# Reading the interface of a minibinder for RdgC

The starting design is a 93-residue minibinder that sits against recombination-associated protein RdgC, from Betaproteobacteria, mainly through its first two helices. None of these binders was made or assayed, and every structure and outcome is computed.

Target sequence: MSTSFSYFEAEDRLLMIVQPGSHKLWLTRRLVQAIVRDVAAIFAKQVPGEGIPGAGSQAERIALEHQMAMNGEDLSPSDAGVSPLQFSNKAPPHASDSGTPLCTGLDAKAGKDYASIGFVIGDATLNIKLSRAGFHRLLRGVVMCGQQAGWMLQDVPPWLTQSLLGDLLGTLPTLDPEADGESEPDE

Starting binder: GRRRMRIRLAKENPTRREFRYVIFLSIFRIADFAREKGWAASRVAPLLESMQEAVSTPGGREIEVELELTRRRFRLLVRFLRERLGLKVEELR

Co-folded model of the target and the binder:
Amino acid sequence: MSTSFSYFEAEDRLLMIVQPGSHKLWLTRRLVQAIVRDVAAIFAKQVPGEGIPGAGSQAERIALEHQMAMNGEDLSPSDAGVSPLQFSNKAPPHASDSGTPLCTGLDAKAGKDYASIGFVIGDATLNIKLSRAGFHRLLRGVVMCGQQAGWMLQDVPPWLTQSLLGDLLGTLPTLDPEADGESEPDE
Amino acid sequence: GRRRMRIRLAKENPTRREFRYVIFLSIFRIADFAREKGWAASRVAPLLESMQEAVSTPGGREIEVELELTRRRFRLLVRFLRERLGLKVEELR
Repeated sequence: MSTSFSYFEAEDRLLMIVQPGSHKLWLTRRLVQAIVRDVAAIFAKQVPGEGIPGAGSQAERIALEHQMAMNGEDLSPSDAGVSPLQFSNKAPPHASDSGTPLCTGLDAKAGKDYASIGFVIGDATLNIKLSRAGFHRLLRGVVMCGQQAGWMLQDVPPWLTQSLLGDLLGTLPTLDPEADGESEPDE
Repeated sequence: GRRRMRIRLAKENPTRREFRYVIFLSIFRIADFAREKGWAASRVAPLLESMQEAVSTPGGREIEVELELTRRRFRLLVRFLRERLGLKVEELR
């Protein structure tokens, strides 16, 4: 299973395509905002390692998990992120059908091994279940495409942005007096 | 002045996963250290950037970095890396 995202300026929407089956759907800015803020928060809350000494905080663990997923290393079990597509009522239109349906709602769940997201399309729901690594890649794709669209997405978690290190450095002073007690001059 | 060091995990022959985990977590700990000491971002940025690059580079097993620090600050940082983070640090000339 794979997903891809493309921004279409005329519609001001993201086109999501899911393989296999070439299922197409439009995502509005509102839903993309909900994915990168709310769905991402649900997903991060379930990151493994709670209570394990030395594992770090939840924020540190999800950032590490994301880094590993983006570099092709997976901290989760060997699930390749493939799950059967499930529809609540009817199969949504295939890509060859006239008109691309609009997604109007989301339903997301996350666990320590898997995460799922449902996209409401008319009276059907396209359900996608992925490994945690696969879900990181889906979230990154959504964030990157929304950024390419020029959407000013709010409250995107730092672990999903390319500026994580910049954010950490931004918590430090810009200037400091160099070592007042140090007698050795800078070289 | 210019201070150079080489950093590795203390464990002999760590897996790539072990290396990435320890170094990435160390980025957060070094940022905390600098914040507590009131150090400017420029004092540690080259180290954090090198660590992030090492985590992202296939086959990376060590970090070599040059920092602009006084002797006292460099010794404090090296001590922190060794004692609080358990890293193997080699000071370079």

Binder helix 1 lies along the target helix bearing E60, L64 and M68. Together with helix 2, it also meets a greasy stretch containing target L165, L168, L169 and L172. Arginines further along the binder face the target's acidic tail.

Each mutant is compared with the baseline, the best design so far. Target residues are always identified as such, and all others belong to the binder.

## Helix 1 and its neighbours

R17 hydrogen-bonds to the backbone of target D74 and rests on target L75, while L69, in strand 2, grazes target E178. What does R17K/L69M do?

Prediction: The mutant ranks about level, so the baseline stays. Neither new side chain holds a lasting contact, and R3 loses its salt bridge to target E184. These peripheral contacts probably contribute little.

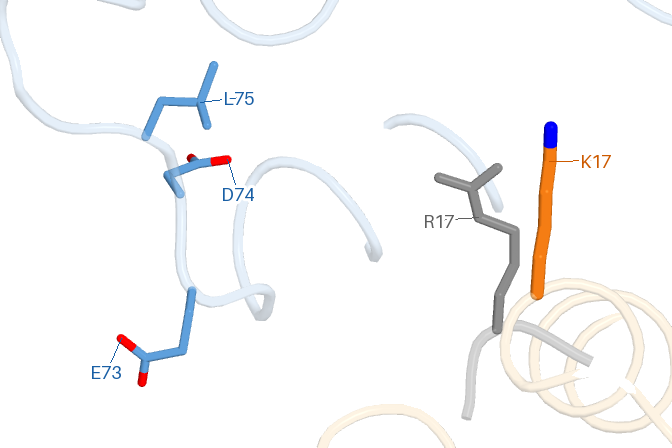
R17K beside target E73, D74 and L75, with the old side chain in gray, the new one in orange and target residues in blue. In every panel, a dashed line is a polar contact in that particular model; the description keeps to bonds found in a majority of the models.

F28, in helix 1, lies against target E60 and L168. A41, in helix 2, touches target L169 and L172 and shares a backbone hydrogen bond with target P173. How does F28R/A41Y fare?

Prediction: It ranks far lower and is set aside. The binder cannot be placed reliably, so there are no new contacts to read. A charge among leucines or a bulky ring in a tight space could be responsible, but the pair does not separate them.

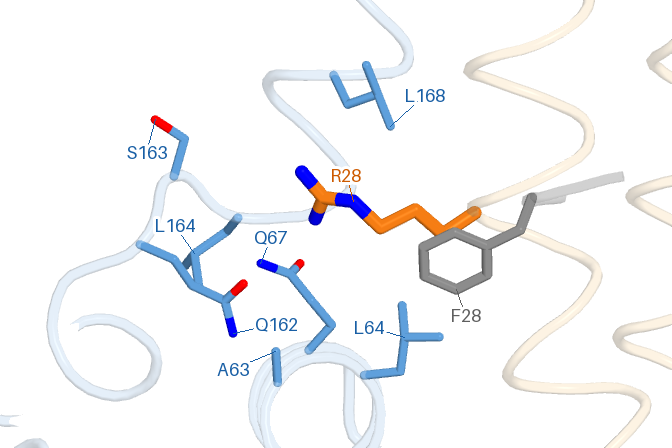
F28R with target A63, L64, Q67, Q162, S163, L164 and L168.

S42, in helix 2, has no consistent contact with the target. What follows from S42R?

Prediction: The modelled interaction is essentially unchanged, and the substitution is not kept. R42 finds no regular partner either, and F24 slips off target A63. A positive charge near the acidic tail is apparently not enough in itself.

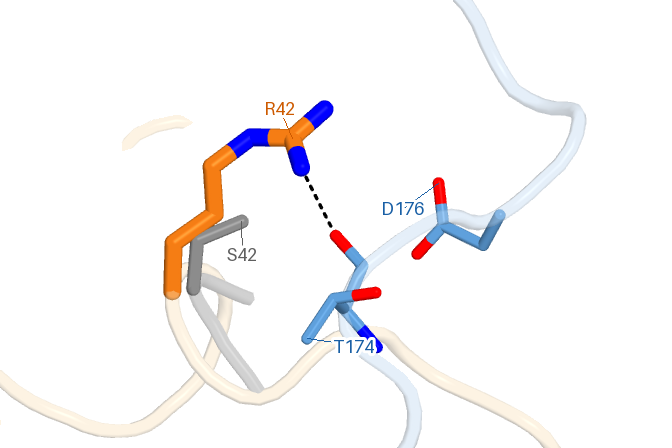
S42R near target T174 and D176.

Suppose the ring lying against target E60 and L168 becomes a small polar amide. Where does F28N rank?

Prediction: Far below the baseline. N28 only brushes target S163 and L168, the binder shifts, and R3 and R17 lose contact with target E184 and L75, respectively. This single substitution suggests that the large nonpolar ring seats helix 1.

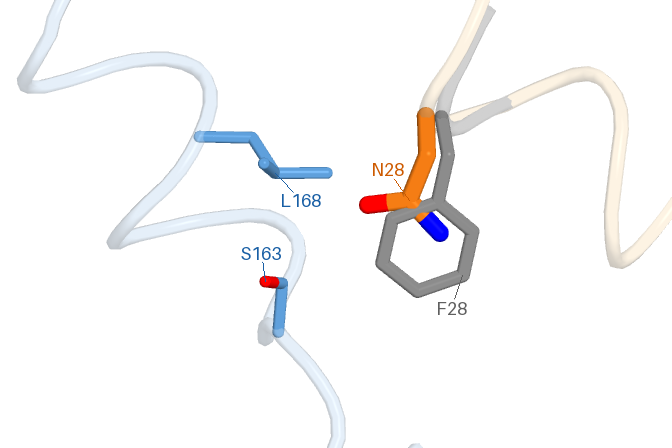
F28N with target S163 and L168, the old binder superimposed on the new pose.

F28A/A34G trims the same ring to a methyl and removes the helix 1 methyl that touches target L172. What is the effect?

Prediction: The pair is expected to hurt badly, and the starting design remains the baseline. A28 and G34 scarcely reach target L168 and L172, the binder moves, and R35 comes away from target L172. Losing the ring could explain this, although glycine may also loosen the helix.

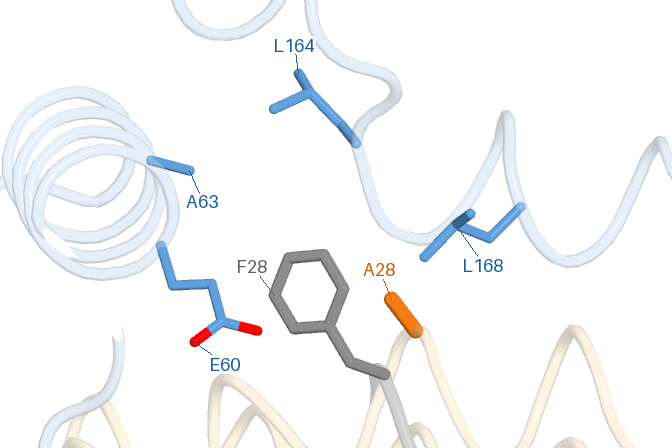
F28A among target E60, A63, L164 and L168.

## The nonpolar faces of helices 1 and 2

I27, in helix 1, skims target L165 and L168, while E49, in helix 2, leans on target L165. What happens with I27M/E49I?

Prediction: The modelled interaction gets stronger, and this mutant becomes the baseline. M27 settles against target L164 and I49 against target L165. Elsewhere, R17 trades its contact with target L75 for a salt bridge to target E73. Methionine's reach and the replacement of a charge beside leucine both plausibly suit this surface, but neither substitution can be credited alone.

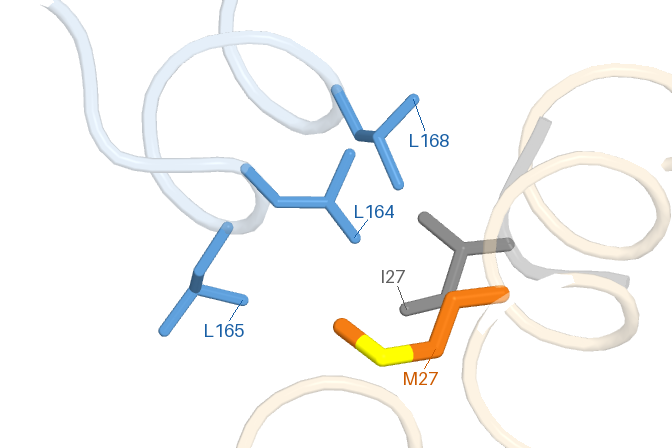
I27M beside target L164, L165 and L168.

R20, in helix 1, now lies along target M68 and N71, hydrogen-bonds to the latter's backbone and forms a salt bridge with target E73. How does R20M compare?

Prediction: It ranks higher and is carried forward. M20 fits against target M68, N71 and E73 without those polar bonds, while R73 loses its salt bridge to target E178. The site may value arginine's hydrocarbon stem more than its charged tip, which is costly to draw out of water.

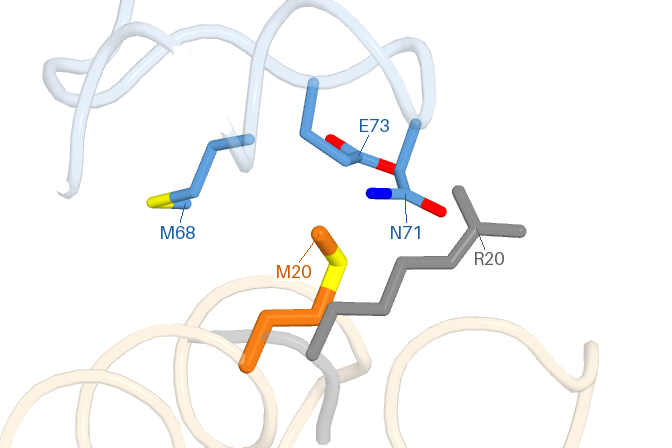
R20M with target M68, N71 and E73.

## Around the turn between helices 1 and 2

With I27M/E49I and R20M in place, S42 still has no stable partner. What does S42R do here?

Prediction: This time it is predicted to strengthen binding, and it joins the baseline. R42 hydrogen-bonds to the backbone of target T174, while R17, T70 and R73 gain contacts with target P77, E184 and E178, respectively. The intervening substitutions may have brought the target's tail within the arginine's reach.

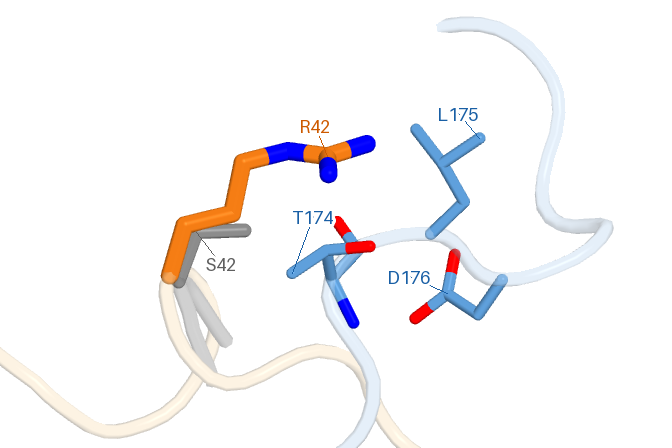
S42R beside target T174, L175 and D176.

D32, in helix 1, holds its negative charge close to that of target E60. What comes of D32T?

Prediction: The mutant ranks lower, so D32 stays. T32 has no lasting target contact, while Y21 gains contacts with target I52 and P53 and R17 pairs with target E73. Removing a like charge would ordinarily look favorable, and the contacts do not explain the result.

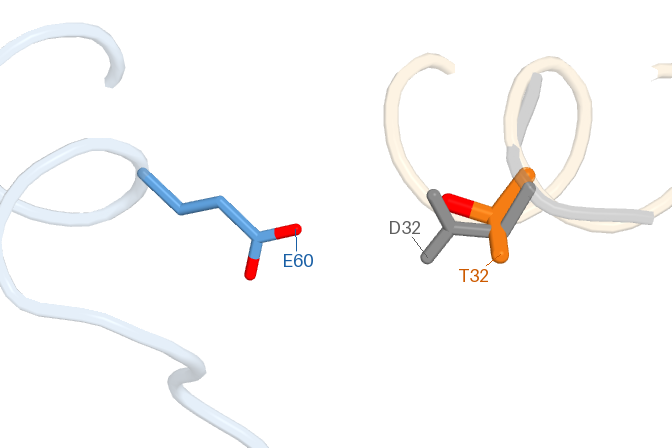
D32T near target E60.

R35, late in helix 1, hydrogen-bonds to target T171 and lies on target L172. How does R35K fare?

Prediction: It is expected to hurt and is dropped. K35 still meets target L172, but the hydrogen bond is gone. Since the charge is conserved, arginine's longer reach and broad hydrogen-bonding tip probably matter here.

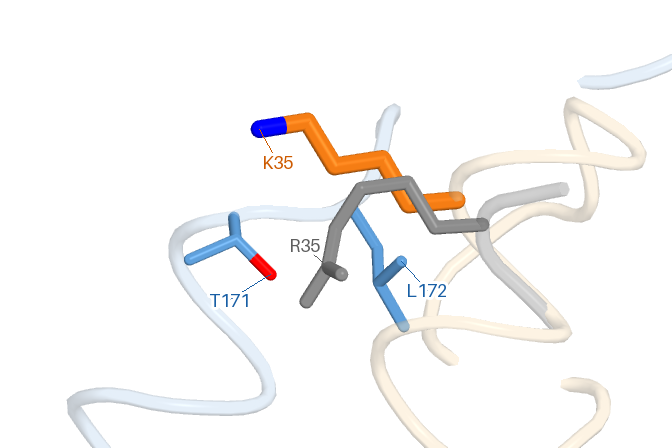
R35K with target T171 and L172.

Next door, A34 meets target L172 with just a methyl group. What does the aromatic ring of A34F bring?

Prediction: The modelled interaction gets weaker. F34 touches the same leucine, and despite some gains elsewhere, contacts with target P77, L175 and E184 are lost. The added bulk may nudge the binder away from those partners.

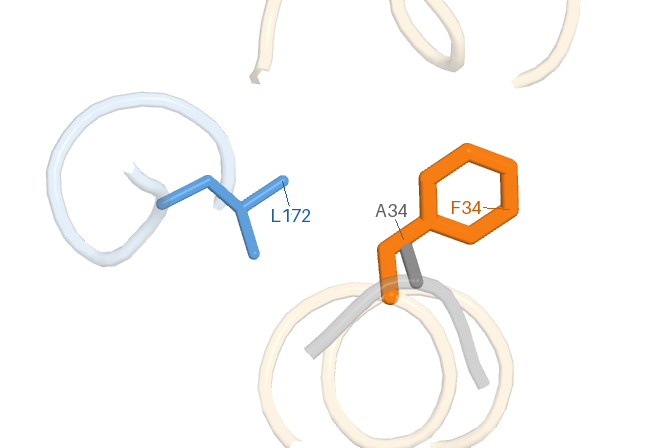
A34F beside target L172.

And what of A34M, which offers target L172 a flexible chain in place of that methyl?

Prediction: This also ranks lower, and A34 remains. M34 keeps the leucine contact, but R17, M20 and Y21 come off target P77, E73 and L75, respectively. Taken together, the two larger residues suggest that there is little spare room here.

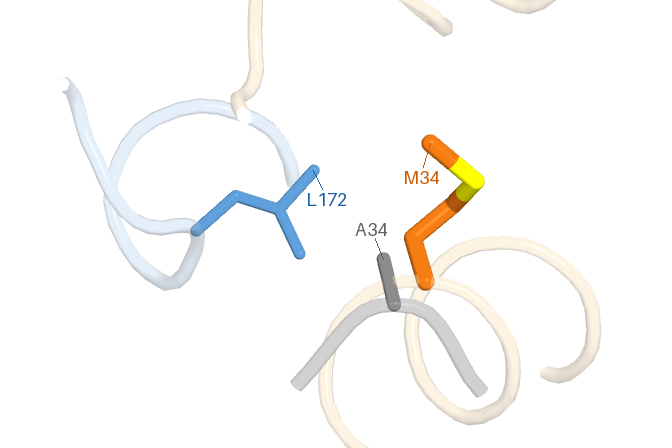
A34M beside target L172.

## The target's acidic tail

R71, in helix 3, makes only glancing contact with target D186. Where does R71K rank?

Prediction: About even with the baseline, which is retained. K71 rests against target E187 instead. The end of the tail is probably mobile enough to accommodate either positive side chain.

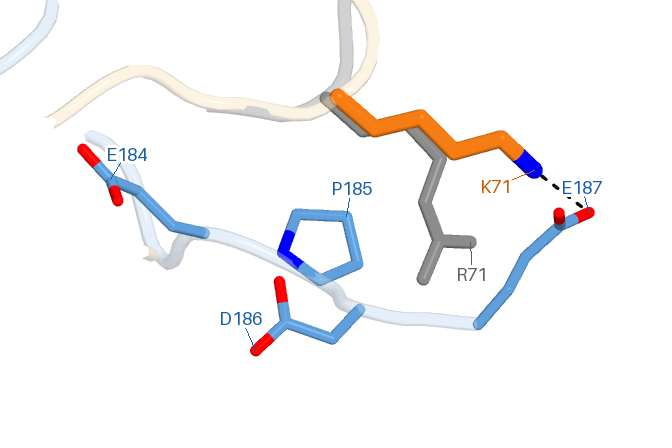
R71K with target E184, P185, D186 and E187.

R43, in helix 2, forms salt bridges with target D176 and E178 and lies against the latter. What does R43K change?

Prediction: Expected binding stays much the same, so R43 is kept. K43 touches target D176 without either salt bridge, and A40 loses target L175. Such bridges may be worth little when water competes for the charges.

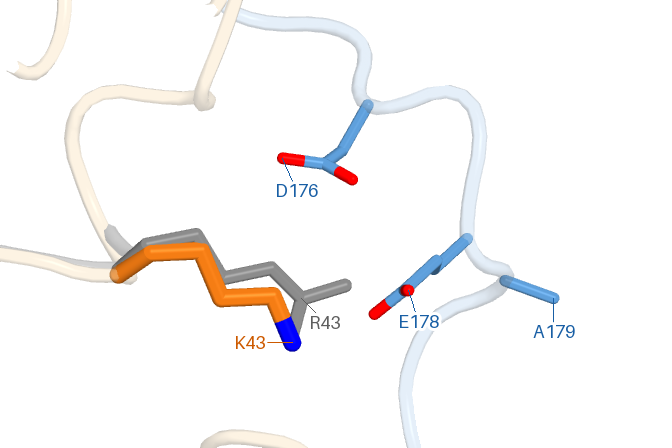
R43K near target D176, E178 and A179.

What if R43N removes the charge that pairs with target D176 and E178 altogether?

Prediction: Again the rank hardly moves, and the baseline stands. N43 only just reaches target D176 and A179. With both lysine and asparagine tolerated, this side chain seems to carry little of the interface.

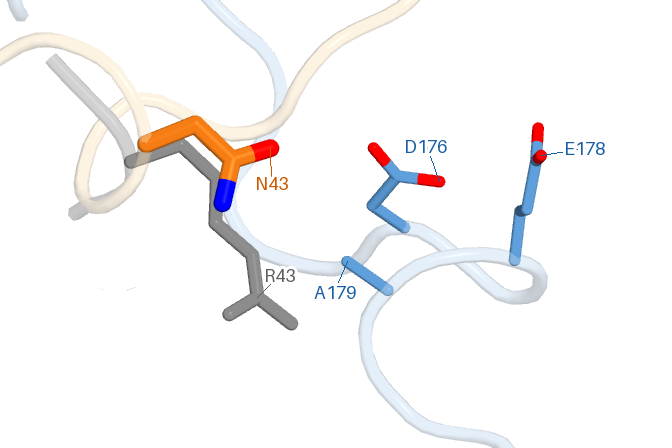
R43N near target D176, E178 and A179.

## Helix 1 opposite target E60

R29, in helix 1, forms a salt bridge with target E60. How does the shorter, mostly neutral side chain of R29H do?

Prediction: It is predicted to weaken binding sharply and is not adopted. H29 hydrogen-bonds to the backbone of target G54 instead. Helix 1 gains contacts with target I52, A55 and A63 but loses others with target E73, L75 and P77, suggesting that the salt bridge helps position it.

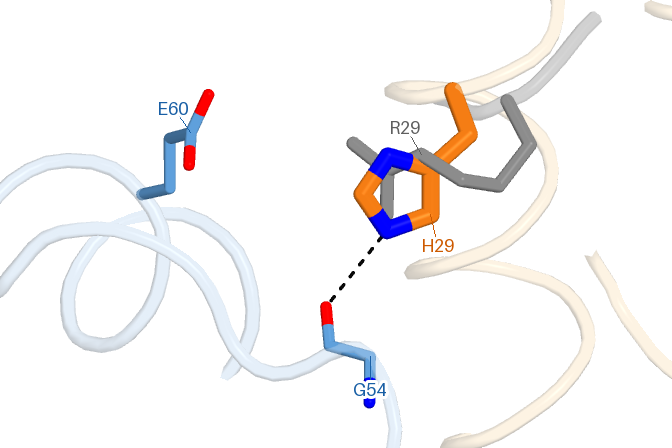
R29H with target G54 and E60.

R29N replaces the same partner of target E60 with a neutral amide. What is the result?

Prediction: This mutant too ranks far lower, leaving R29 in place. N29 makes no persistent contact, and helix 1 again gains target I52 while losing target L75 and P77. Both substitutions point to a need for a long, positive side chain. Unlike the partners of R43, target E60 sits in a helix, which may make it a firmer anchor.

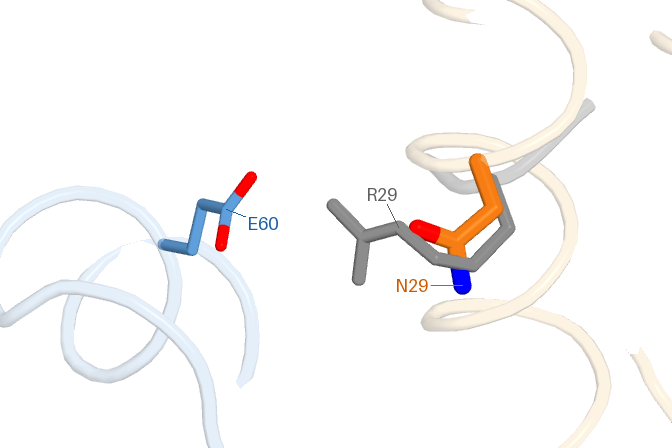
R29N near target E60.

## The whole interface

The best design overall carries R20M/I27M/S42R/E49I. It ranks far higher than the start, and its interface is modelled with confidence.

Final binder: GRRRMRIRLAKENPTRREFMYVIFLSMFRIADFAREKGWAARRVAPLLISMQEAVSTPGGREIEVELELTRRRFRLLVRFLRERLGLKVEELR

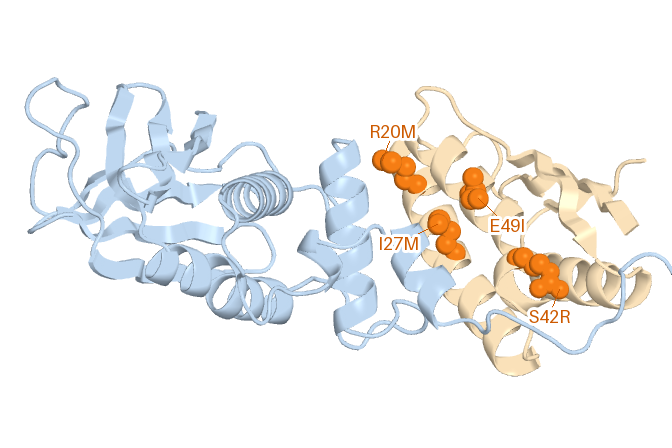
The final complex, with the target in pale blue, the binder in pale orange and the side chains that differ from the start as orange spheres.

The predictions favor a binder anchored by helix 1, with a large nonpolar ring at position 28 against target L164 and L168 and an arginine at 29 paired with target E60. Around these, they favor methionine at 20 and the nonpolar pair M27 and I49. Near the turn, they prefer a small alanine at 34, arginine at 35 to reach target T171 and, once the nonpolar substitutions are present, arginine at 42 to reach the backbone of target T174. Aspartate is preferred to threonine at 32, for unclear reasons.

Binder positions 17, 43, 69 and 71 tolerate the substitutions tried. The changes to avoid, on these predictions, are adding bulk at 34, shortening R35 and, above all, giving up the ring of F28 or the salt bridge of R29.